Engineer: The target is tubulin-specific chaperone A from Mucoromycota: MSLRDLKIKTGVVVRLSKEEKSYHKEVEDQEKRIEKLAANGADSAVLNKEKEVLEESQRMIPDVQKRLKGAYEELRNLVNQKNPSWIGTKELTEAEKTLENVGSEIGAQNQK

The starting design is an 88-residue minibinder: MSEEEKKKLKKFFDDLKAEIKKDKKAAKGDSLAMNEFRRKRRRNPAFRFLTKLVFEGKDPKLLQEIAEDEELFDAMEEALDVFYGDDQ

The predicted pose of the binder on its target:
Amino acid sequence: MSLRDLKIKTGVVVRLSKEEKSYHKEVEDQEKRIEKLAANGADSAVLNKEKEVLEESQRMIPDVQKRLKGAYEELRNLVNQKNPSWIGTKELTEAEKTLENVGSEIGAQNQK
Amino acid sequence: MSEEEKKKLKKFFDDLKAEIKKDKKAAKGDSLAMNEFRRKRRRNPAFRFLTKLVFEGKDPKLLQEIAEDEELFDAMEEALDVFYGDDQ
Repeated sequence: MSLRDLKIKTGVVVRLSKEEKSYHKEVEDQEKRIEKLAANGADSAVLNKEKEVLEESQRMIPDVQKRLKGAYEELRNLVNQKNPSWIGTKELTEAEKTLENVGSEIGAQNQK
Repeated sequence: MSEEEKKKLKKFFDDLKAEIKKDKKAAKGDSLAMNEFRRKRRRNPAFRFLTKLVFEGKDPKLLQEIAEDEELFDAMEEALDVFYGDDQ
């Protein structure tokens, strides 16, 4: 497992975390858009089309959360191998920081 | 992977980077336009390819070959940064 492989796996976690946040914001923005359209008297065909867009974005959230959890566990397993070739590298430092930041985020979601 | 295949794949990453960077720049600063950009991106066949390769682990041998070639690796990472990054 090379440093480039570690960088790829770290990047997967970072990018999936960003995607999850983006989908939550996309849902929020679309909800506000639908509310404004309804308040301005948009007809049902327009509202139904916008609701379909909302539902698409909503479906992305559980999918990306599942992929994020899997990617997080894979990265954690790689770091836990304690590869001595990685000691002192920026790639390992970034992986460890990513695990800390995203692990806190995933743990908060699971503490219900 | 042959040198011809590597050249084609690098061109694919470079072209994708340029296309998405242009579309993303046009949507910058408008939350609704960014949402539309992300929806269009999800339907792009290149996005589906990258998702399967990098995020779903559907071709681990290809990903390993890319990781072993510095030019391919850099091209892929740059394309991913444009696809998924928040920066300009």

How does it sit?

Analyst: All structures here are computed, and each mutation's effect is inferred from the modelled interface rather than measured. The binder lies along a helical face of the target. Its helices 3 to 5 cover a basic and nonpolar stretch, with Phe73 against target Arg4, Lys7 and Ile8, and Phe55, Glu77, Leu80, Asp81 and Tyr84 around target Arg15. Binder helix 2 brings arginines to an acidic stretch that includes target Glu19 and Glu26.

Engineer: What happens with methionine in place of binder Val54, aspartate in place of Ala67 and glutamine in place of Asp81?

Analyst: Predicted binding is greatly reduced, and the start remains the baseline. Val54 only grazes the target, but Ala67 makes a backbone hydrogen bond to target Arg4 and Asp81 a salt bridge with target Arg15. The variant cannot be placed reliably, so the cause stays open.

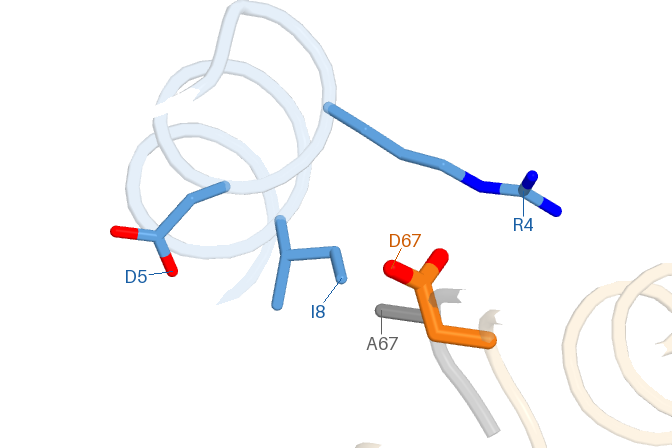
Aspartate in place of binder Ala67, with the old side chain gray, the new one orange, and target Arg4, Asp5 and Ile8 blue. Dashes in these pictures mark polar contacts in a single prediction; the text goes by what most predictions agree on, which may be fewer bonds.

Engineer: And tryptophan in place of Tyr84, in helix 5?

Analyst: That is a better predicted binder and becomes the baseline. Both rings rest against target Arg15 and Glu19, but tryptophan adds a hydrogen bond to Glu19. That bond and the broader ring plausibly outweigh the salt bridges lost from binder Arg41 to target Glu19 and from binder Arg42 to target Glu56.

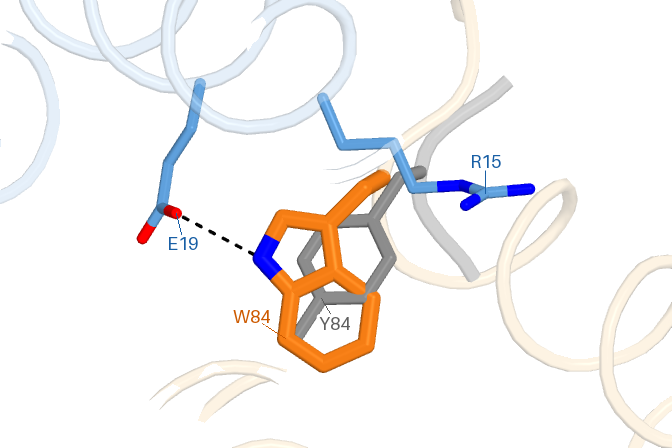
Tryptophan in place of binder Tyr84, beside target Arg15 and Glu19.

Engineer: What about aspartate in place of Arg42, in helix 2?

Analyst: Predicted affinity decreases sharply. The arginine lies against target Tyr23 and pairs with target Glu26, whereas aspartate scarcely reaches Tyr23. A short, negative side chain probably suits this acidic patch poorly.

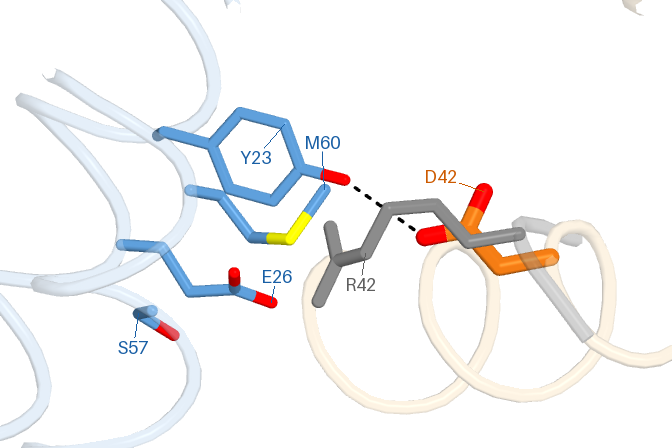
Aspartate in place of binder Arg42, with target Tyr23, Glu26, Ser57 and Met60.

Engineer: Take glutamine in place of Asn35, valine in place of Glu77 and glutamate in place of Asp86.

Analyst: Together they give a large predicted loss. Position 35 trades contact with target Glu26 for a hydrogen bond to target Gln30, and Glu86 settles against target Lys18. Valine, however, cannot keep Glu77's salt bridge to target Arg15. That is a likely cost, though the variant does not isolate it.

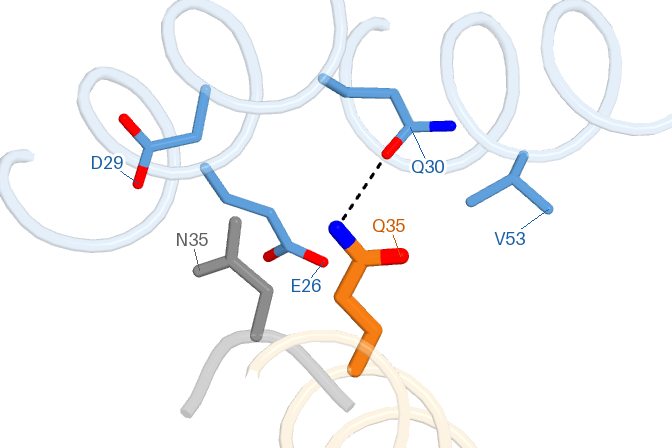
Glutamine in place of binder Asn35, with target Glu26, Asp29, Gln30 and Val53.

Engineer: How does lysine in place of Asp81, in helix 5, fare?

Analyst: It is a poorer predicted binder. The salt bridge to target Arg15 gives way to a glancing contact between positive side chains. New contacts from helix 2 apparently fail to compensate, which suggests an acid belongs here.

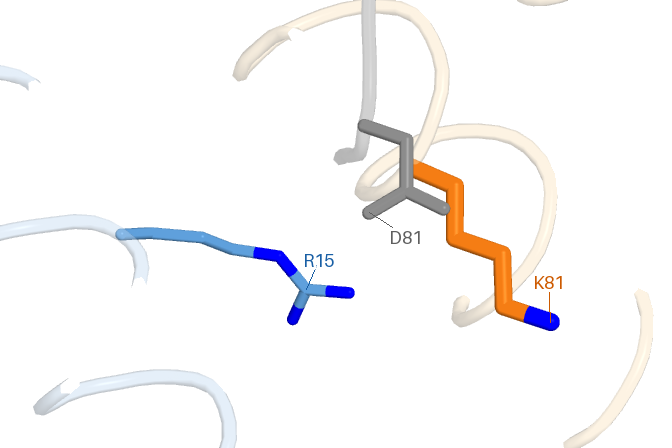
Lysine in place of binder Asp81, beside target Arg15.

Engineer: And tryptophans in place of both Glu68 and Glu70?

Analyst: Predicted binding is reduced. Glu70 rests against target Arg4 and Glu68 skims it, while neither tryptophan does more than brush it. Removing negative charge near an arginine, with little packing in return, may explain the result.

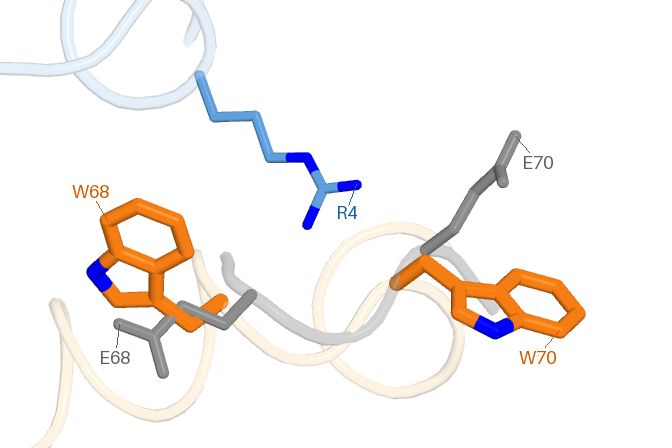
Tryptophans in place of binder Glu68 and Glu70, with target Arg4.

Engineer: What comes of glutamate in place of Lys21, aspartate in place of Asn35 and valine in place of Ala67?

Analyst: Predicted affinity increases, and all three mutations join the baseline. In helix 4, Val67 keeps the backbone hydrogen bond to target Arg4 and now nestles against that residue too. Position 21 has no lasting target contact either way, and position 35 lets go of target Glu26. Valine's extra nonpolar surface is a plausible contributor, but the credit belongs to the set.

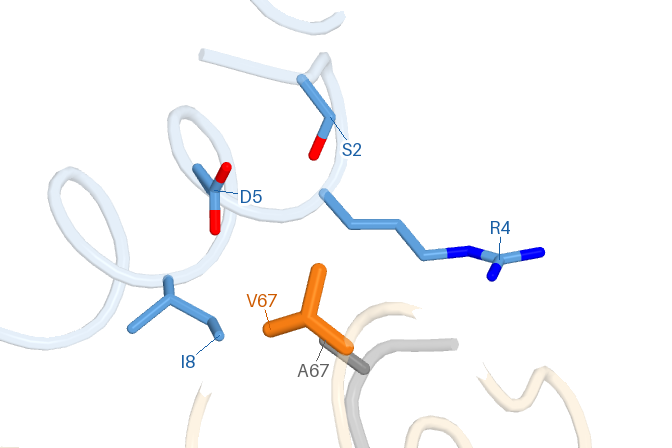
Valine in place of binder Ala67, with target Ser2, Arg4, Asp5 and Ile8.

Engineer: Consider lysine in place of Arg38 with aspartate in place of Phe73.

Analyst: The predicted loss is large, and no dependable binding arrangement emerges. Arg38 only skims target Ser22, while Phe73 covers target Arg4, Lys7 and Ile8. Exchanging that ring for a small charged group seems the likelier cause, although the two effects cannot be separated.

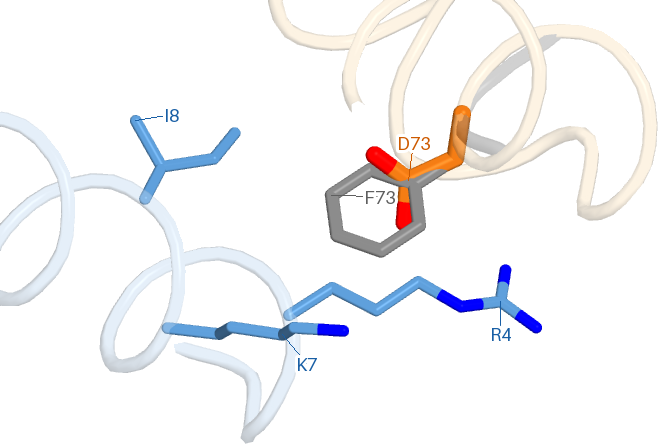
Aspartate in place of binder Phe73, overlaid on the baseline pose with target Arg4, Lys7 and Ile8.

Engineer: What about tryptophans in place of Arg39, Glu56 and Val67?

Analyst: That variant is a far poorer predicted binder, and its position on the target is uncertain. Binder Arg39 and Glu56 make only marginal contacts in the baseline, whereas Val67 fits against target Arg4. A bulky ring might crowd that spot, but any of the three could be responsible.

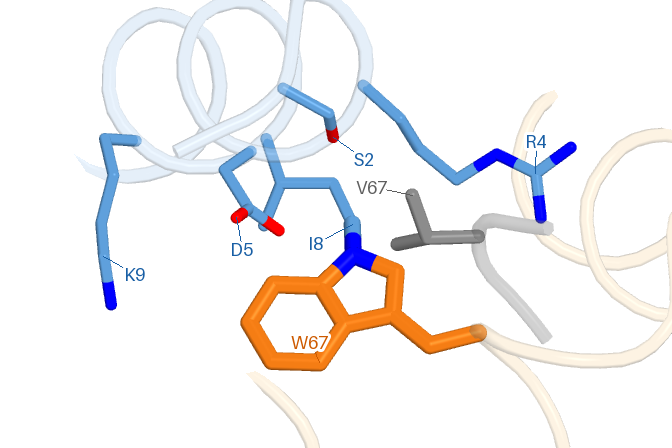
Tryptophan in place of binder Val67, with target Ser2, Arg4, Asp5, Ile8 and Lys9.

Engineer: And valine in place of Arg38, histidine in place of Arg39 and aspartate in place of Glu77?

Analyst: Predicted affinity decreases steeply, and the contacts do not clearly say why. Asp77 retains the salt bridge to target Arg15 and adds one to target Lys7. The arginines touch the target only lightly, as does His39, while Val38 makes no stable contact. Binder Phe55 does come away from target Leu16. An added salt bridge evidently guarantees nothing.

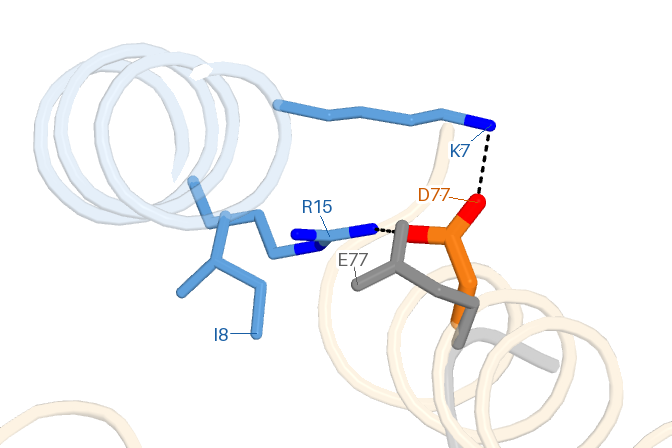
Aspartate in place of binder Glu77, with target Lys7, Ile8 and Arg15.

Engineer: How about glycine in place of Arg42 and phenylalanine in place of Leu80?

Analyst: Predicted binding is much reduced, with no trustworthy placement. Glycine has no side chain to replace the arginine's hold on target Tyr23 and Glu26, and it tends to loosen helices. Phenylalanine may also fit poorly where leucine meets target Arg15.

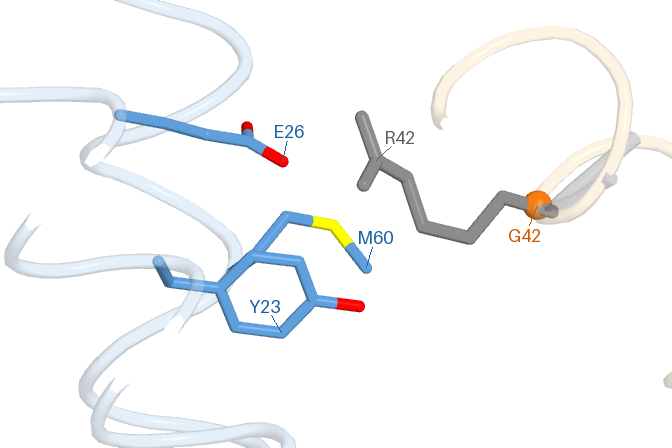
Glycine in place of binder Arg42, overlaid on the baseline pose with target Tyr23, Glu26 and Met60.

Engineer: What does aspartate in place of Glu56, in a binder loop, do?

Analyst: Predicted binding is essentially unchanged, so the baseline keeps Glu56. Glutamate just reaches target Arg67, while aspartate lies against it in a salt bridge. Such a peripheral pair may earn little more than it costs to shed the surrounding water.

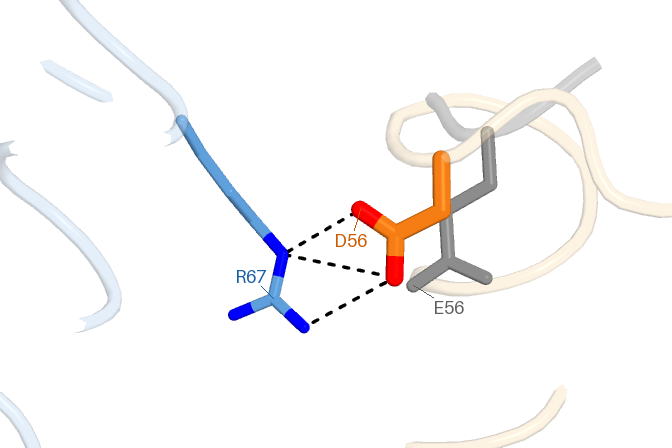
Aspartate in place of binder Glu56, beside target Arg67.

Engineer: In helix 5, what about glutamine in place of Glu70, arginine in place of Glu77 and threonine in place of Leu80?

Analyst: They bring a large predicted loss, and the complex is too uncertain to read new contacts from. In the baseline, Glu70 meets target Arg4, while Glu77 and Leu80 hold target Arg15. Charge repulsion and reduced nonpolar cover at Arg15 are both reasonable suspects.

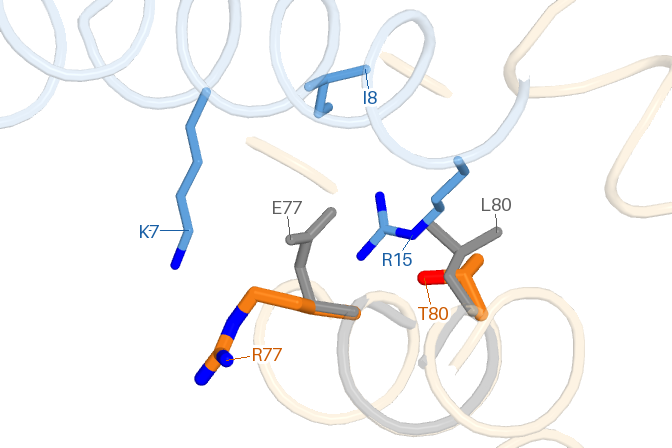
Arginine in place of binder Glu77 and threonine in place of Leu80, overlaid on the baseline pose with target Lys7, Ile8 and Arg15.

Engineer: Take asparagine in place of Asp30, aspartate in place of Lys58 and tyrosine in place of Trp84.

Analyst: This is a much poorer predicted binder. Loop positions 30 and 58 have no persistent target contact before or after. Tyrosine still lies on target Arg15 and Glu19 but lacks the hydrogen bond to Glu19. That agrees with the earlier preference for tryptophan, though the loop mutations may contribute.

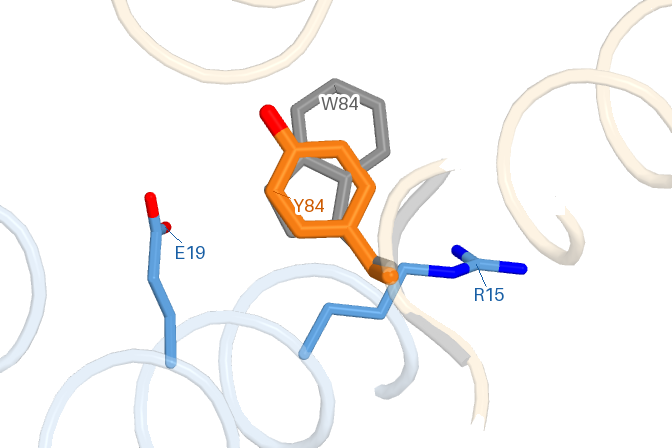
Tyrosine in place of binder Trp84, beside target Arg15 and Glu19.

Engineer: And isoleucine in place of Leu80, alone?

Analyst: Predicted affinity decreases greatly. Both side chains sit against target Arg15, and binder Arg43 even gains a salt bridge to target Glu56, so the contacts leave this unexplained. Isoleucine branches closer to the backbone, which might disturb the helix or its packing.

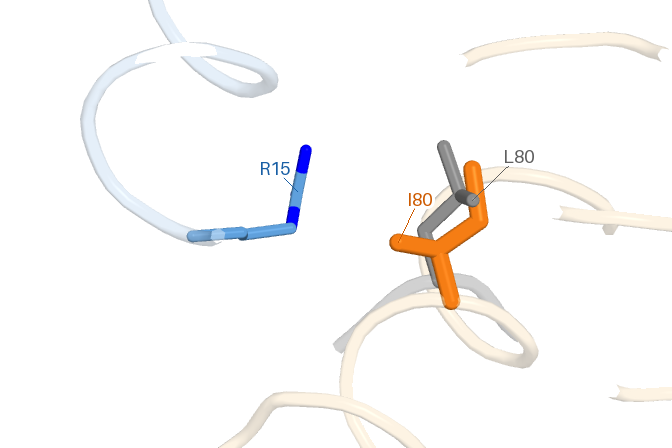
Isoleucine in place of binder Leu80, beside target Arg15.

Engineer: What about isoleucine in place of Arg41 and alanine in place of Gly85?

Analyst: The pair gives a predicted gain and enters the baseline. Neither position 41, in helix 2, nor position 85, in a loop, steadily touches the target before or after. Elsewhere, binder Ser31 gains hydrogen bonds to target Lys25 and Asp29, and binder Leu32 closes onto Asp29. The effect is probably indirect, perhaps through how helix 2 is seated.

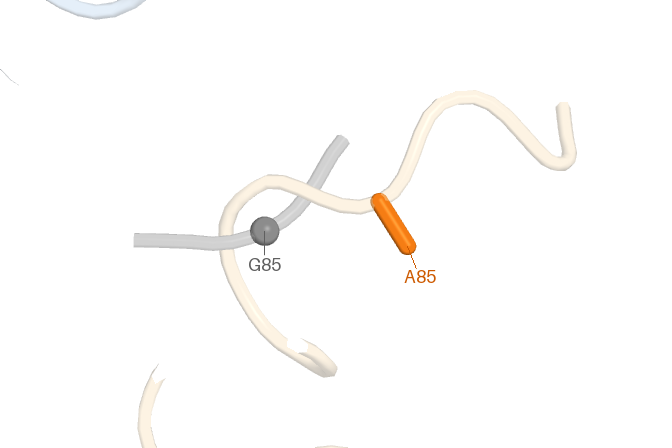
Alanine in place of binder Gly85, with no target residue near enough to be drawn.

Engineer: Which design is best overall?

Analyst: That one, a far better predicted binder than the start. It carries Glu21, Asp35, Ile41, Val67, Trp84 and Ala85, and its interface is modelled with confidence: MSEEEKKKLKKFFDDLKAEIEKDKKAAKGDSLAMDEFRRKIRRNPAFRFLTKLVFEGKDPKLLQEIVEDEELFDAMEEALDVFWADDQ

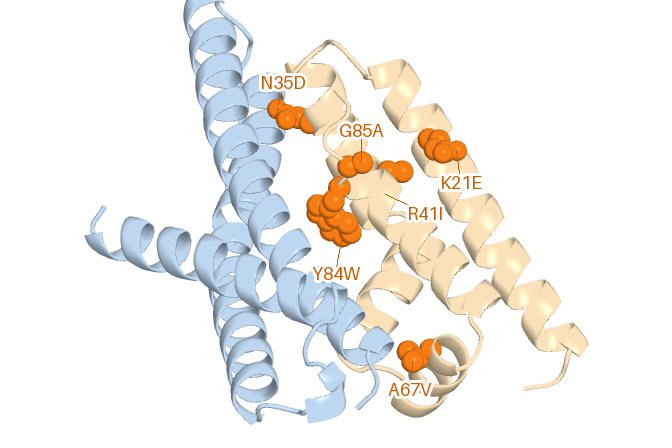
The whole final complex, with the target pale blue, the binder pale orange and side chains that differ from the start as orange spheres.

Engineer: So what does this target want from a binder?

Analyst: The predictions favor surrounding target Arg15 with acids at binder positions 77 and 81 and nonpolar surface from Phe55, Leu80 and Trp84, whose ring also hydrogen-bonds to target Glu19. On the acidic stretch, they favor a long, positive side chain at binder position 42, reaching target Tyr23 and Glu26. Single mutations support Arg42, Leu80, Asp81 and Trp84 most directly. Around target Arg4, combined mutations suggest an aromatic ring at binder position 73, a compact nonpolar residue at 67 and glutamate at 70.

The predictions argue against reversing the charge at 42 or 81, against even a conservative swap to isoleucine at 80 and, less certainly, against crowding tryptophans around target Arg4.